The target, 2-amino-4-hydroxy-6-hydroxymethyldihydropteridine diphosphokinase from Anaerolineae (possibly one domain of it): MENNRAILLLGSNIQREKNIRSALDFFQQNTQILRRSAVWETEAVGSSGPNFLNVALEIATDLEISAIKSELVQPIENRLGRVRTADKNAPRTIDVDLIIFNNRVLDEGLWTKAFMALPIAELLPALPHPRTALPLSEVASQLKSSAFAEPFEFV

The starting binder, a 121-residue nanobody, numbered sequentially along the chain: QVQLVESGGGLVQAGGSLRLSCAASGFTVSTNAMWWYRQAPGKEREWVAAIDSSAGWTWYADSVKGRFTISRDNAKNTVYLQMNSLKPEDTAVYYCNVYIMRGGLPAPSYWGQGTQVTVSA

Co-folded model of the target and the binder:
């Protein structure tokens, strides 16, 4: 009986299939996954890093925002050796971001970044932009036309 | 072929309630996001409510939050709009809409014929 729904975005650009699979296994074991997007290959922002794999998860949980971060996000990032450096473009073993909690969008990059919009639009295509009411599916389609983002065959 | 048929409109006094239905054919409501829009005389069509493919996520325009509820019945392939505490400014033709993605490309949105809601003071 979970009272909250959340959308998480996973990303990796080093050993990326292995690290995405490890993160997915962790969430499967530690929370209720309701749905998952396709895995997307996307170009790194800032041009110097390897391409990312991204996947969105919809989870059901009794955890609130801070507990999601401390009990789900931080442990898997620590397990996979996430290192935060001054180089924002450094390779990343795993990034896990909480994007949506219930009806609250927590990261406005959802509306401007293809790597975030495309996987999340597969789960929440009708989510309206807060100012324009444009659905996320249409926002994601527009962003795809100006960035490298393609579905990735993930087994 | 995709078809949407709205019903349930009518004349109601302010403070009253109505339930609109949108019967769908040619696609499955359980796998597509669905919207309600409305258009008052002399105004542009405006978004009212949306429900995702899973029904676990719903969204509402600020003007209707707390008064309107979108829902669906997958067995009847039908989407509903429960409208409570109606106000004269809710007077409009109400349309349901679906946006179907095909092959990763946007498809045209599909609209019903609309159903009239008139709220008297």
């Amino acid at each position: 009986m979970e009272n909250n729904r959340a959308i998480l975005l996973l990303g990796s650009n080093i050993q990326r299939e292995k690290n995405i699979r490890s993160a997915l296994d962790f969430f499967q074991q530690n929370t209720q996954i309701l749905r998952r997007s396709a895995v997307w290959e996307t170009e790194a922002v800032g041009s110097s890093g390897p391409n990312f794999l991204n996947v969105a998860l919809e989870i059901a949980t009794d955890l609130e925002i801070s507990a999601i971060k401390s009990e789900l996000v931080q442990p898997i990032e620590n397990r996979l050796g996430r290192v935060r450096t001054a180089d924002k473009n450094a390779p990343r073993t795993i990034d896990v971001d909480l994007i949506i909690f219930n009806n609250r969008v927590l990261d406005e990059g959802l509306w401007t970044k293809a790597f975030m919009a495309l996987p999340i639009a597969e789960l929440l295509p009708a989510l309206p932009h807060p100012r324009t009411a444009l659905p996320l599916s249409e926002v994601a389609s527009q962003l795809k036309s100006s960035a490298f983002a393609e579905p990735f065959e993930f087994v | 072929q995709v078809q949407l048929v709205e019903s349930g409109g009518g004349l109601v006094q302010a403070g009253g309630s109505l339930r609109l239905s949108c019967a769908a054919s040619g696609f499955t409501v359980s796998t597509n996001a669905m919207w309600w829009y409305r258009q008052a005389p002399g105004k542009e069509r405006e978004w009212v409510a949306a429900i995702d493919s899973s029904a676990g996520w719903t969204w509402y325009a600020d003007s209707v939050k707390g008064r309107f509820t979108i829902s669906r019945d997958n067995a009847k392939n039908t989407v509903y709009l429960q409208m409570n505490s109606l106000k004269p400014e809710d007077t409009a033709v109400y349309y349901c809409n679906v946006y179907i993605m095909r092959g990763g490309l946007p498809a045209p949105s599909y609209w019903g014929q609309g159903t009239q809601v008139t709220v008297s003071a």

The site on the target comprised strand residues R5, I7, R35, E58 and I100, helical residues E122 and L123, and loop residues N102, N103, L124 through P128, A133 and P135. All structures and binding effects below, however plausible, were computed and not measured.

In the starting model, the binder's CDR1 residues A33 and W35 and framework residue W47 lay along the target loop running from P125 to P135. In CDR2, D52 and W59 met the same loop, S53 hydrogen-bonded to target R35, and W57 reached the strands around target E58. Each mutant was built on, and compared with, the best design up to that point, called the template.

Given P106G, the binder was predicted to bind the target worse. In the template, this CDR3 proline only grazed target S141, and the mutant could not be placed on the target with confidence. So faint a contact hardly explained the result. Glycine may have loosened a loop that proline had restrained.

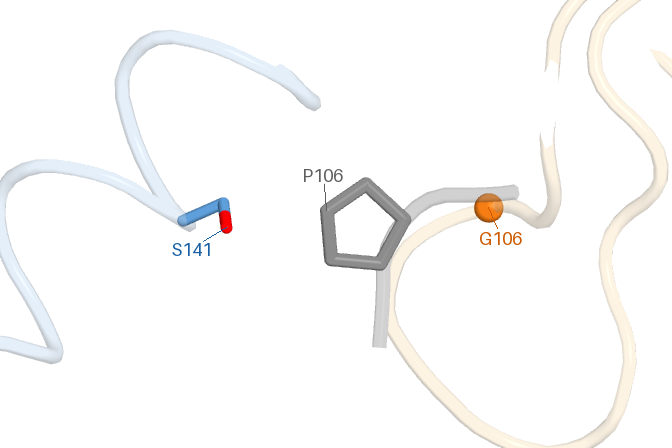
P106G laid onto the template's pose near target S141, with the old side chain in gray, the new one in orange and target residues in blue. Only one of the repeated predictions is pictured each time, with dashes for its possible hydrogen bonds; the text follows the consensus of the predictions, so the two can differ.

For the binder carrying W59G, the computed association was strongly disfavored relative to the template. Binder W59 had covered target L124, A126, L127 and P128, and without it no reliable binding pose emerged. Glycine has no side chain, so the substitution probably left this nonpolar stretch of loop uncovered.

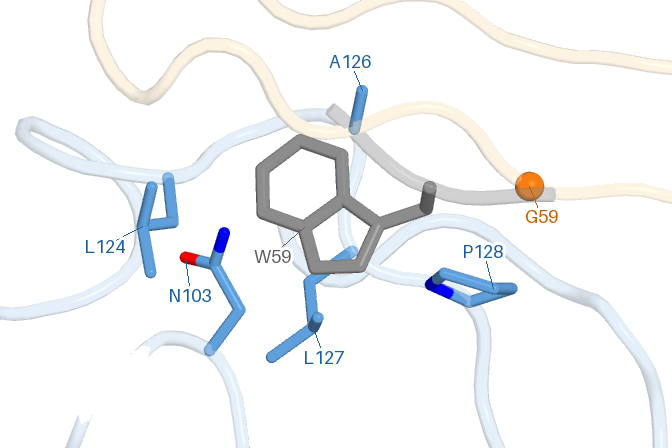
W59G with target N103, L124, A126, L127 and P128.

Predicted binding after S53L+P106G: improved. Binder position 53 exchanged the serine's hydrogen bond to target R35 for a leucine resting against P125, a natural pairing of an aliphatic side chain with a proline ring. G106 made no persistent contact where the proline had brushed S141. Since P106G alone had been unfavorable, the comparison pointed to the leucine as the source of the gain, although S53L was never tested by itself. Both substitutions were carried into the new template.

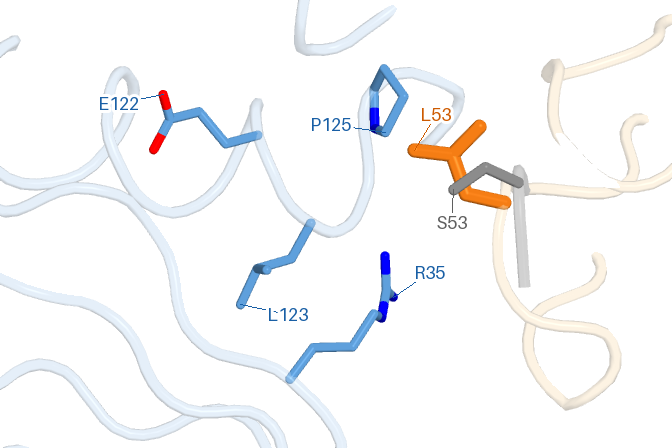
S53L with target R35, E122, L123 and P125.

For modelled binding to the target, W57Y was highly detrimental. The indole of binder W57 had lain against target R5, I7, E58, I100 and L124 while hydrogen-bonding to E58. The tyrosine mutant had no dependable pose. Tyrosine is also aromatic and can donate a hydrogen bond, but its ring is smaller and its donor points elsewhere, so it may have been unable to do both jobs at once.

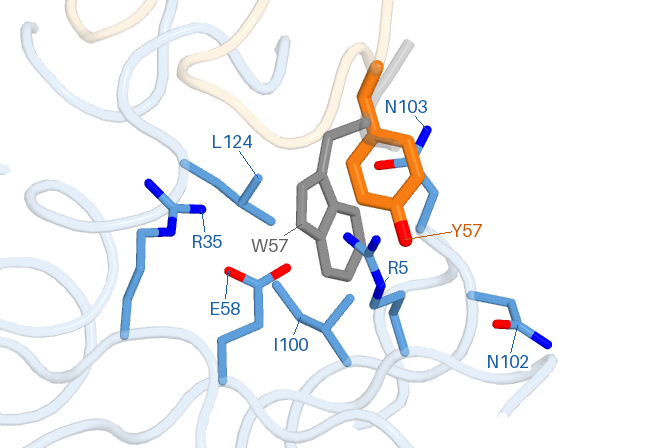
W57Y with target R5, E58, I100, L124 and neighboring residues.

Binding with L105G worsened in the prediction. This CDR3 leucine had leaned against target S137 and S141, whereas the glycine held no lasting contact. The leucine presumably added some useful buried surface at the edge of the site, though greater loop flexibility could also have contributed to the loss.

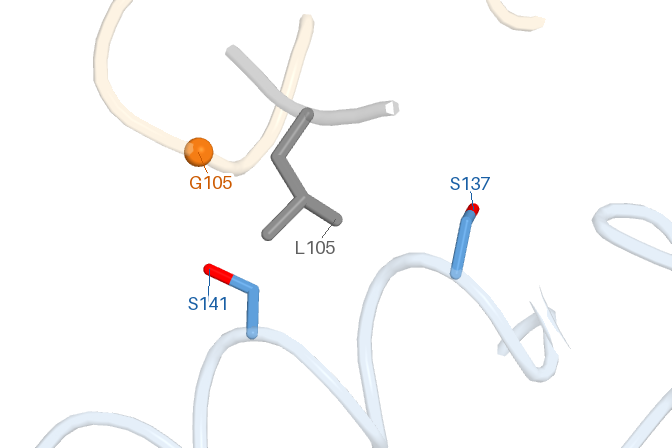
L105G with target S137 and S141.

With W57L, the binder was expected to bind far worse. The tryptophan's contacts with target R5, I7, E58, I100 and L124 gave way to an uncertain placement of the whole binder. Leucine kept the position hydrophobic but offered neither a broad flat face nor a donor for E58, which suggested that nonpolar character alone was insufficient.

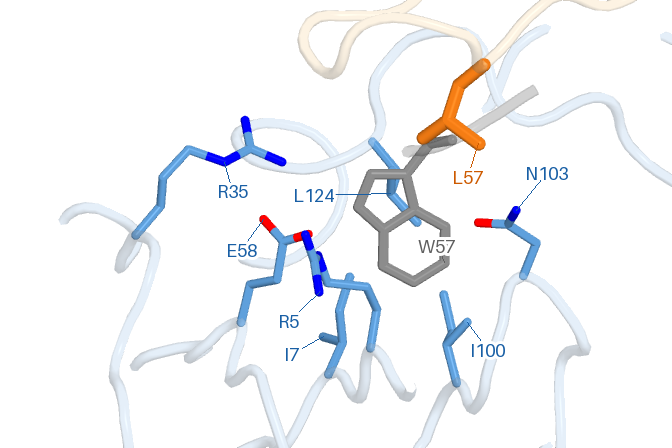
W57L with target R5, I7, E58, I100, L124 and neighboring residues.

For the D52W mutant, association was predicted to be much less favorable than for the template. Binder D52 had nestled against target L124, P125 and A126 and hydrogen-bonded to the backbone of A126 and L127. No trustworthy pose was found with tryptophan. A small carboxylate is well suited to accepting hydrogen bonds from backbone NH groups, while an indole cannot fill that role and was probably too bulky for the space.

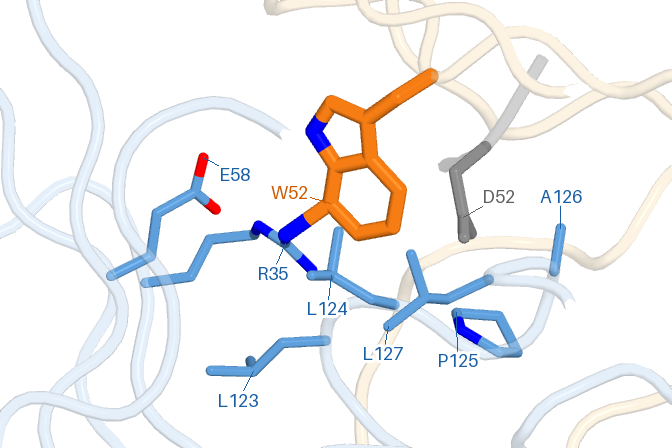
D52W with target L123 through L127, R35 and E58.

Computed binding after Y99W: reduced. The CDR3 tyrosine had made only glancing contact with target S137, and the tryptophan settled against E138 instead. The contacts alone did not account for the loss. One possibility was that the larger ring shielded the glutamate from water without compensating it.

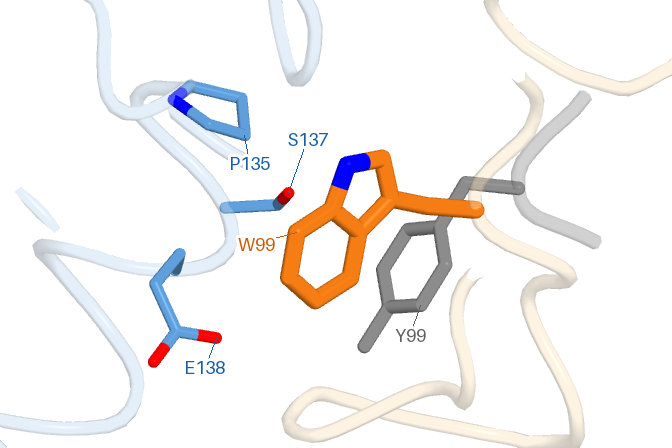
Y99W with target P135, S137 and E138.

For predicted binding, S54G was strongly beneficial. Binder S54 had hydrogen-bonded to target R5, whereas G54 merely skimmed R35. At the same time, the backbone of neighboring L53 gained a hydrogen bond to R35, and binder M101 lost its contact with P125. Glycine tolerates backbone angles that other residues disfavor, and it may have let CDR2 sit more comfortably against the target. The serine's hydrogen bond was evidently dispensable in the model. This mutant became the template.

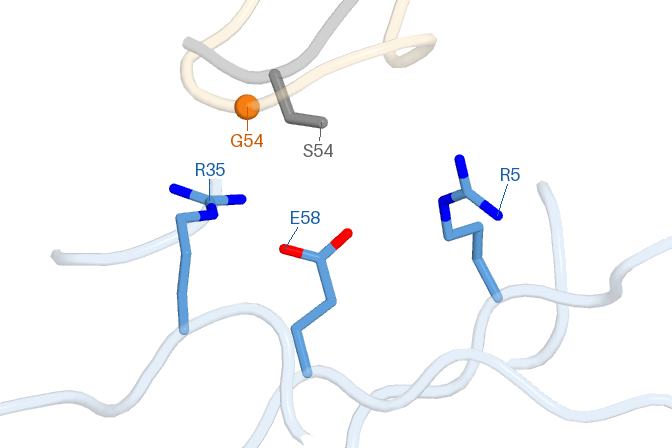
S54G with target R5, R35 and E58.

Modelled binding with W57Y, now on the G54 template, worsened sharply. Here the tryptophan had touched target N102 as well as R5, I7, E58, I100 and L124, and it had retained its hydrogen bond to E58. The tyrosine version again lacked a credible pose, so the change at position 54 had not made the smaller ring acceptable.

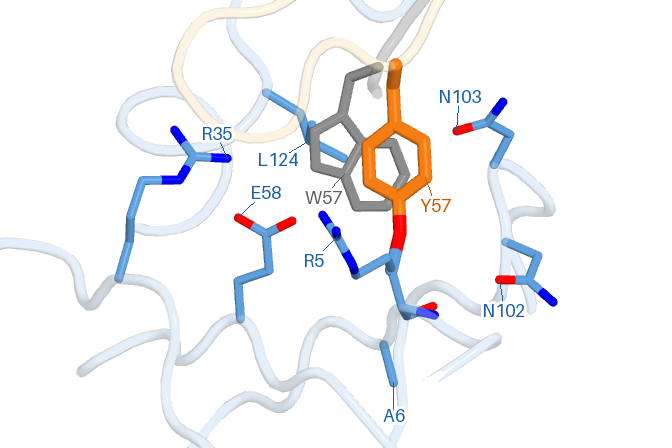
W57Y with target R5, E58, N102, L124 and neighboring residues.

Given W57M, the binder was likewise predicted to bind far worse, and its position on the target was left unresolved. Methionine is flexible and adapts to many nonpolar pockets. It probably could not span the surface from target I7 to L124 as the rigid indole had, and it had no donor to offer E58.

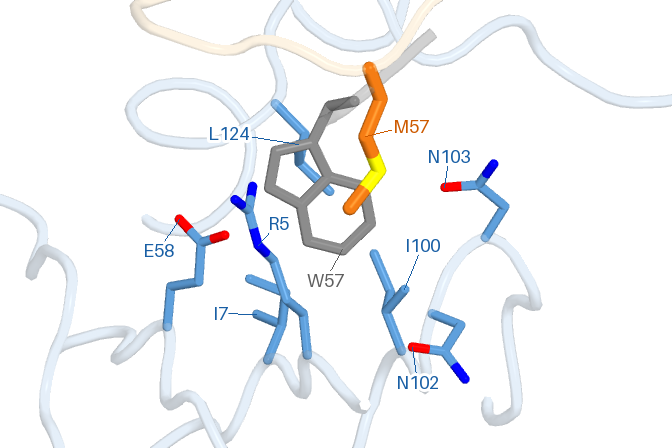
W57M with target R5, I7, E58, I100, L124 and neighboring residues.

For the binder carrying W59Y, the computed association was favored over the template. Binder W59 had contacted target N103, L124, A126, L127 and P128. The tyrosine kept A126, L127 and P128 and gave up the others, so the gain did not come from a wider footprint. Read alongside W59G, this suggested that the loop needed an aromatic cover and that a single ring provided it with a better fit. Y59 was carried forward in the template.

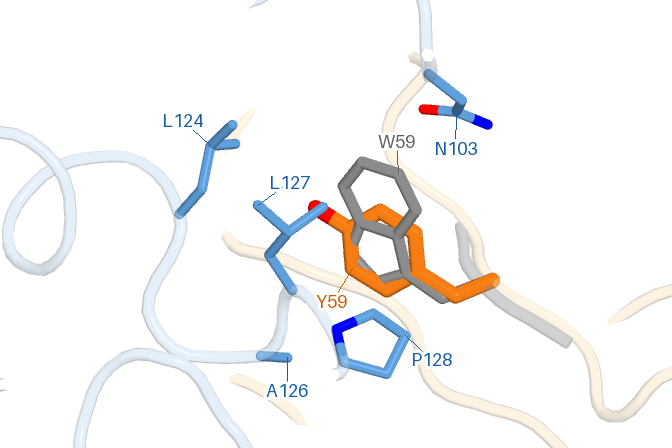
W59Y with target N103, L124, A126, L127 and P128.

Predicted binding after W57Y on the Y59 template: greatly reduced. This time a pose was obtained, and it showed what had gone missing. Y57 touched only target N103 and L124, having lost R5, I7, I100, N102 and both the packing and the hydrogen bond with E58. Binder D52 also lost its bond to the L127 backbone. New contacts from binder A33 to P125 and Y99 to S137, and a hydrogen bond from Y59 to N103, did not compensate. The tryptophan thus appeared to hold the binder against the strands and help keep D52 in register.

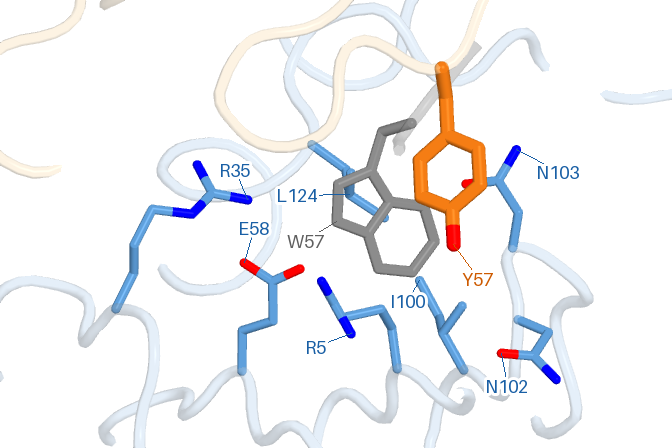
W57Y with target R5, E58, I100, N103, L124 and neighboring residues.

For binding to the target, L53F was computed to be highly detrimental. The phenylalanine kept the leucine's contact with target P125 and added R35. Elsewhere, binder Y99 gained a hydrogen bond to E138 and M101 returned to P125. These additions did not explain the drop. The rigid ring may have been cramped between R35 and P125, where leucine had fitted.

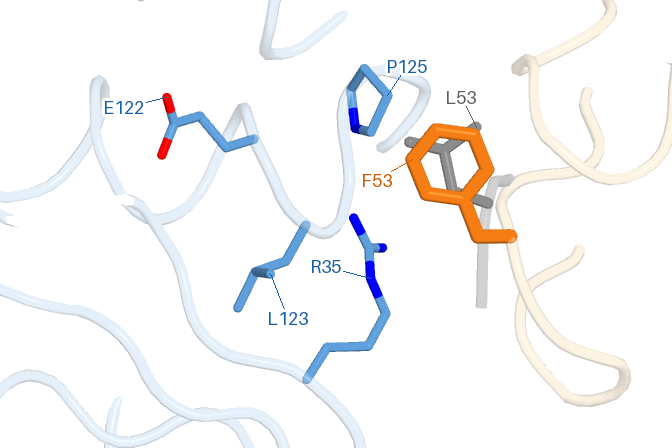
L53F with target R35, E122, L123 and P125.

Binding with D52N was predicted to worsen greatly. The asparagine stayed beside target L124 and A126 and kept the hydrogen bond to the A126 backbone, but it lost P125 and the bond to L127. Binder W57 shifted toward N103, giving up I7 and all interaction with E58, while Y59 gained a hydrogen bond to N103 and Y99 a contact with S137. Asparagine is nearly the size of aspartate but lacks its charge and has a donor in place of one acceptor oxygen. That seemed enough to weaken the hold on the loop and unseat the tryptophan.

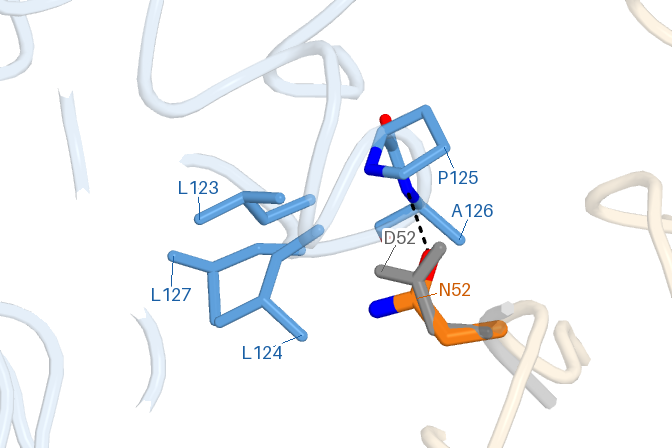
D52N with target L123 through L127.

With D52E, the binder was also expected to bind much worse. The glutamate preserved the aspartate's contacts with target L124, P125 and A126 and its hydrogen bonds to the backbone of A126 and L127. The visible change was at binder W57, which gained N103 and no longer lay snugly against E58. Charge alone was therefore not enough in the model, and the extra methylene may have pushed CDR2 slightly out of position.

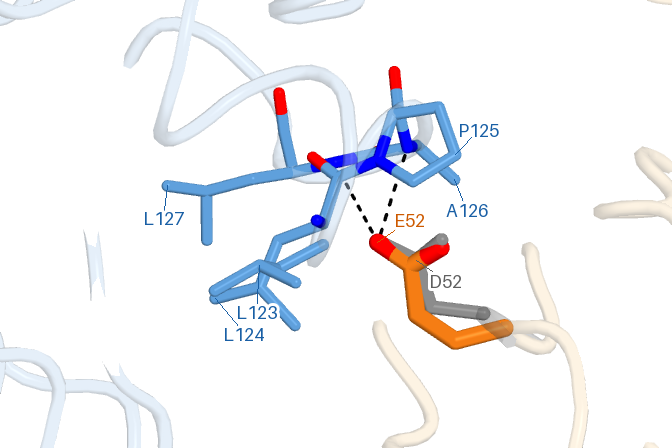
D52E with target L123 through L127.

For the D52Y mutant, modelled association was heavily disfavored relative to the template. No convincing pose replaced the one in which the aspartate had bonded to the backbone of target A126 and L127. A phenolic hydroxyl can accept a hydrogen bond, but it is uncharged and sits at the far end of a ring that was probably too large here.

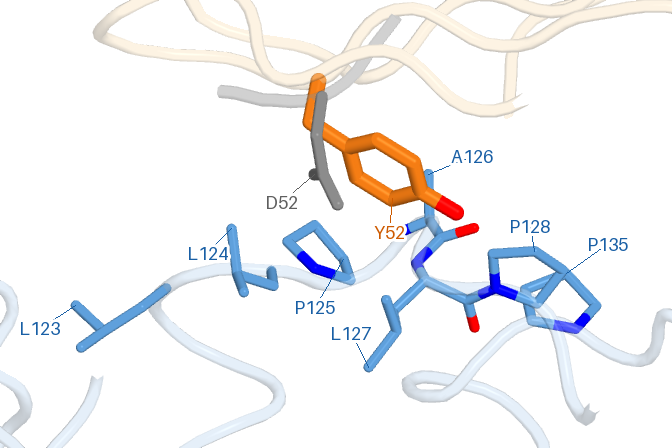
D52Y laid onto the template's pose, with target L123 through P128 and P135.

Computed binding after D52W+L53V: greatly reduced. The substitutions removed both the aspartate that engaged the target backbone and the leucine that met P125, and the mutant could not be reliably positioned. D52W alone had been similarly damaging on an earlier template and could have accounted for the result, so the effect of valine remained unknown.

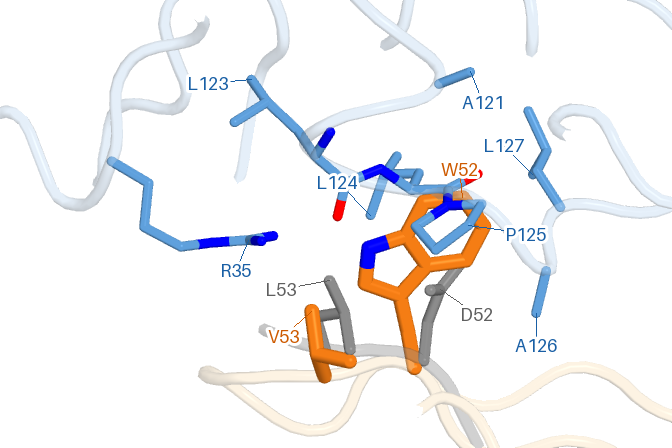
D52W+L53V laid onto the template's pose, with target R35, A121 and L123 through L127.

The best design overall carried S53L+S54G+W59Y+P106G. It was predicted to bind far better than the starting nanobody, and its interface was modelled with confidence. Its sequence: QVQLVESGGGLVQAGGSLRLSCAASGFTVSTNAMWWYRQAPGKEREWVAAIDLGAGWTYYADSVKGRFTISRDNAKNTVYLQMNSLKPEDTAVYYCNVYIMRGGLGAPSYWGQGTQVTVSA

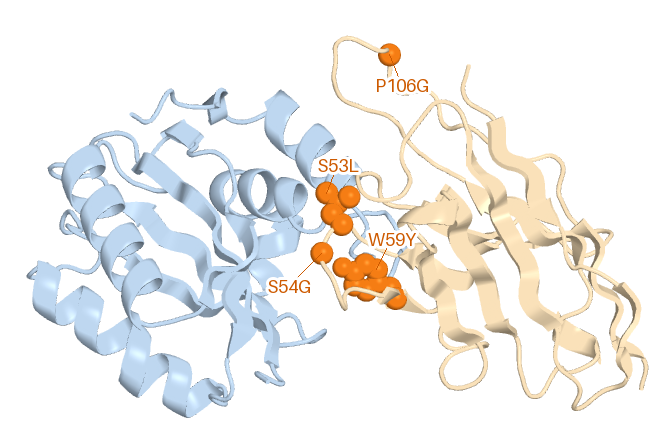
The final complex, with the target in pale blue, the binder in pale orange and side chains that differ from the start as orange spheres.

Taken together, the predictions favored a binder whose CDR2 joined the target's strands to its L124–P128 loop. Tryptophan was preferred at binder position 57, where it covered target R5, I7, I100, N102 and L124 and hydrogen-bonded to E58. Position 52 called for aspartate, a short carboxylate reaching the backbone of A126 and L127. Around these two, the models favored leucine at 53 against P125, glycine at 54, and an aromatic ring at 59 over A126, L127 and P128, with tyrosine ahead of tryptophan. The final interface also included binder W35 on A126 and P135, W47 on P128 and A133, and a hydrogen bond from the T58 backbone to N103, though none of those positions was varied.

The predictions argued against smaller or non-aromatic residues at 57, neutral, longer or bulky residues at 52, phenylalanine at 53 and glycine at 59. In CDR3 they disfavored enlarging Y99 or removing the L105 side chain, and G106 had been accepted only together with L53. Extra contacts were a poor guide to predicted binding at this site, where a close fit around D52 and W57 appeared to matter most.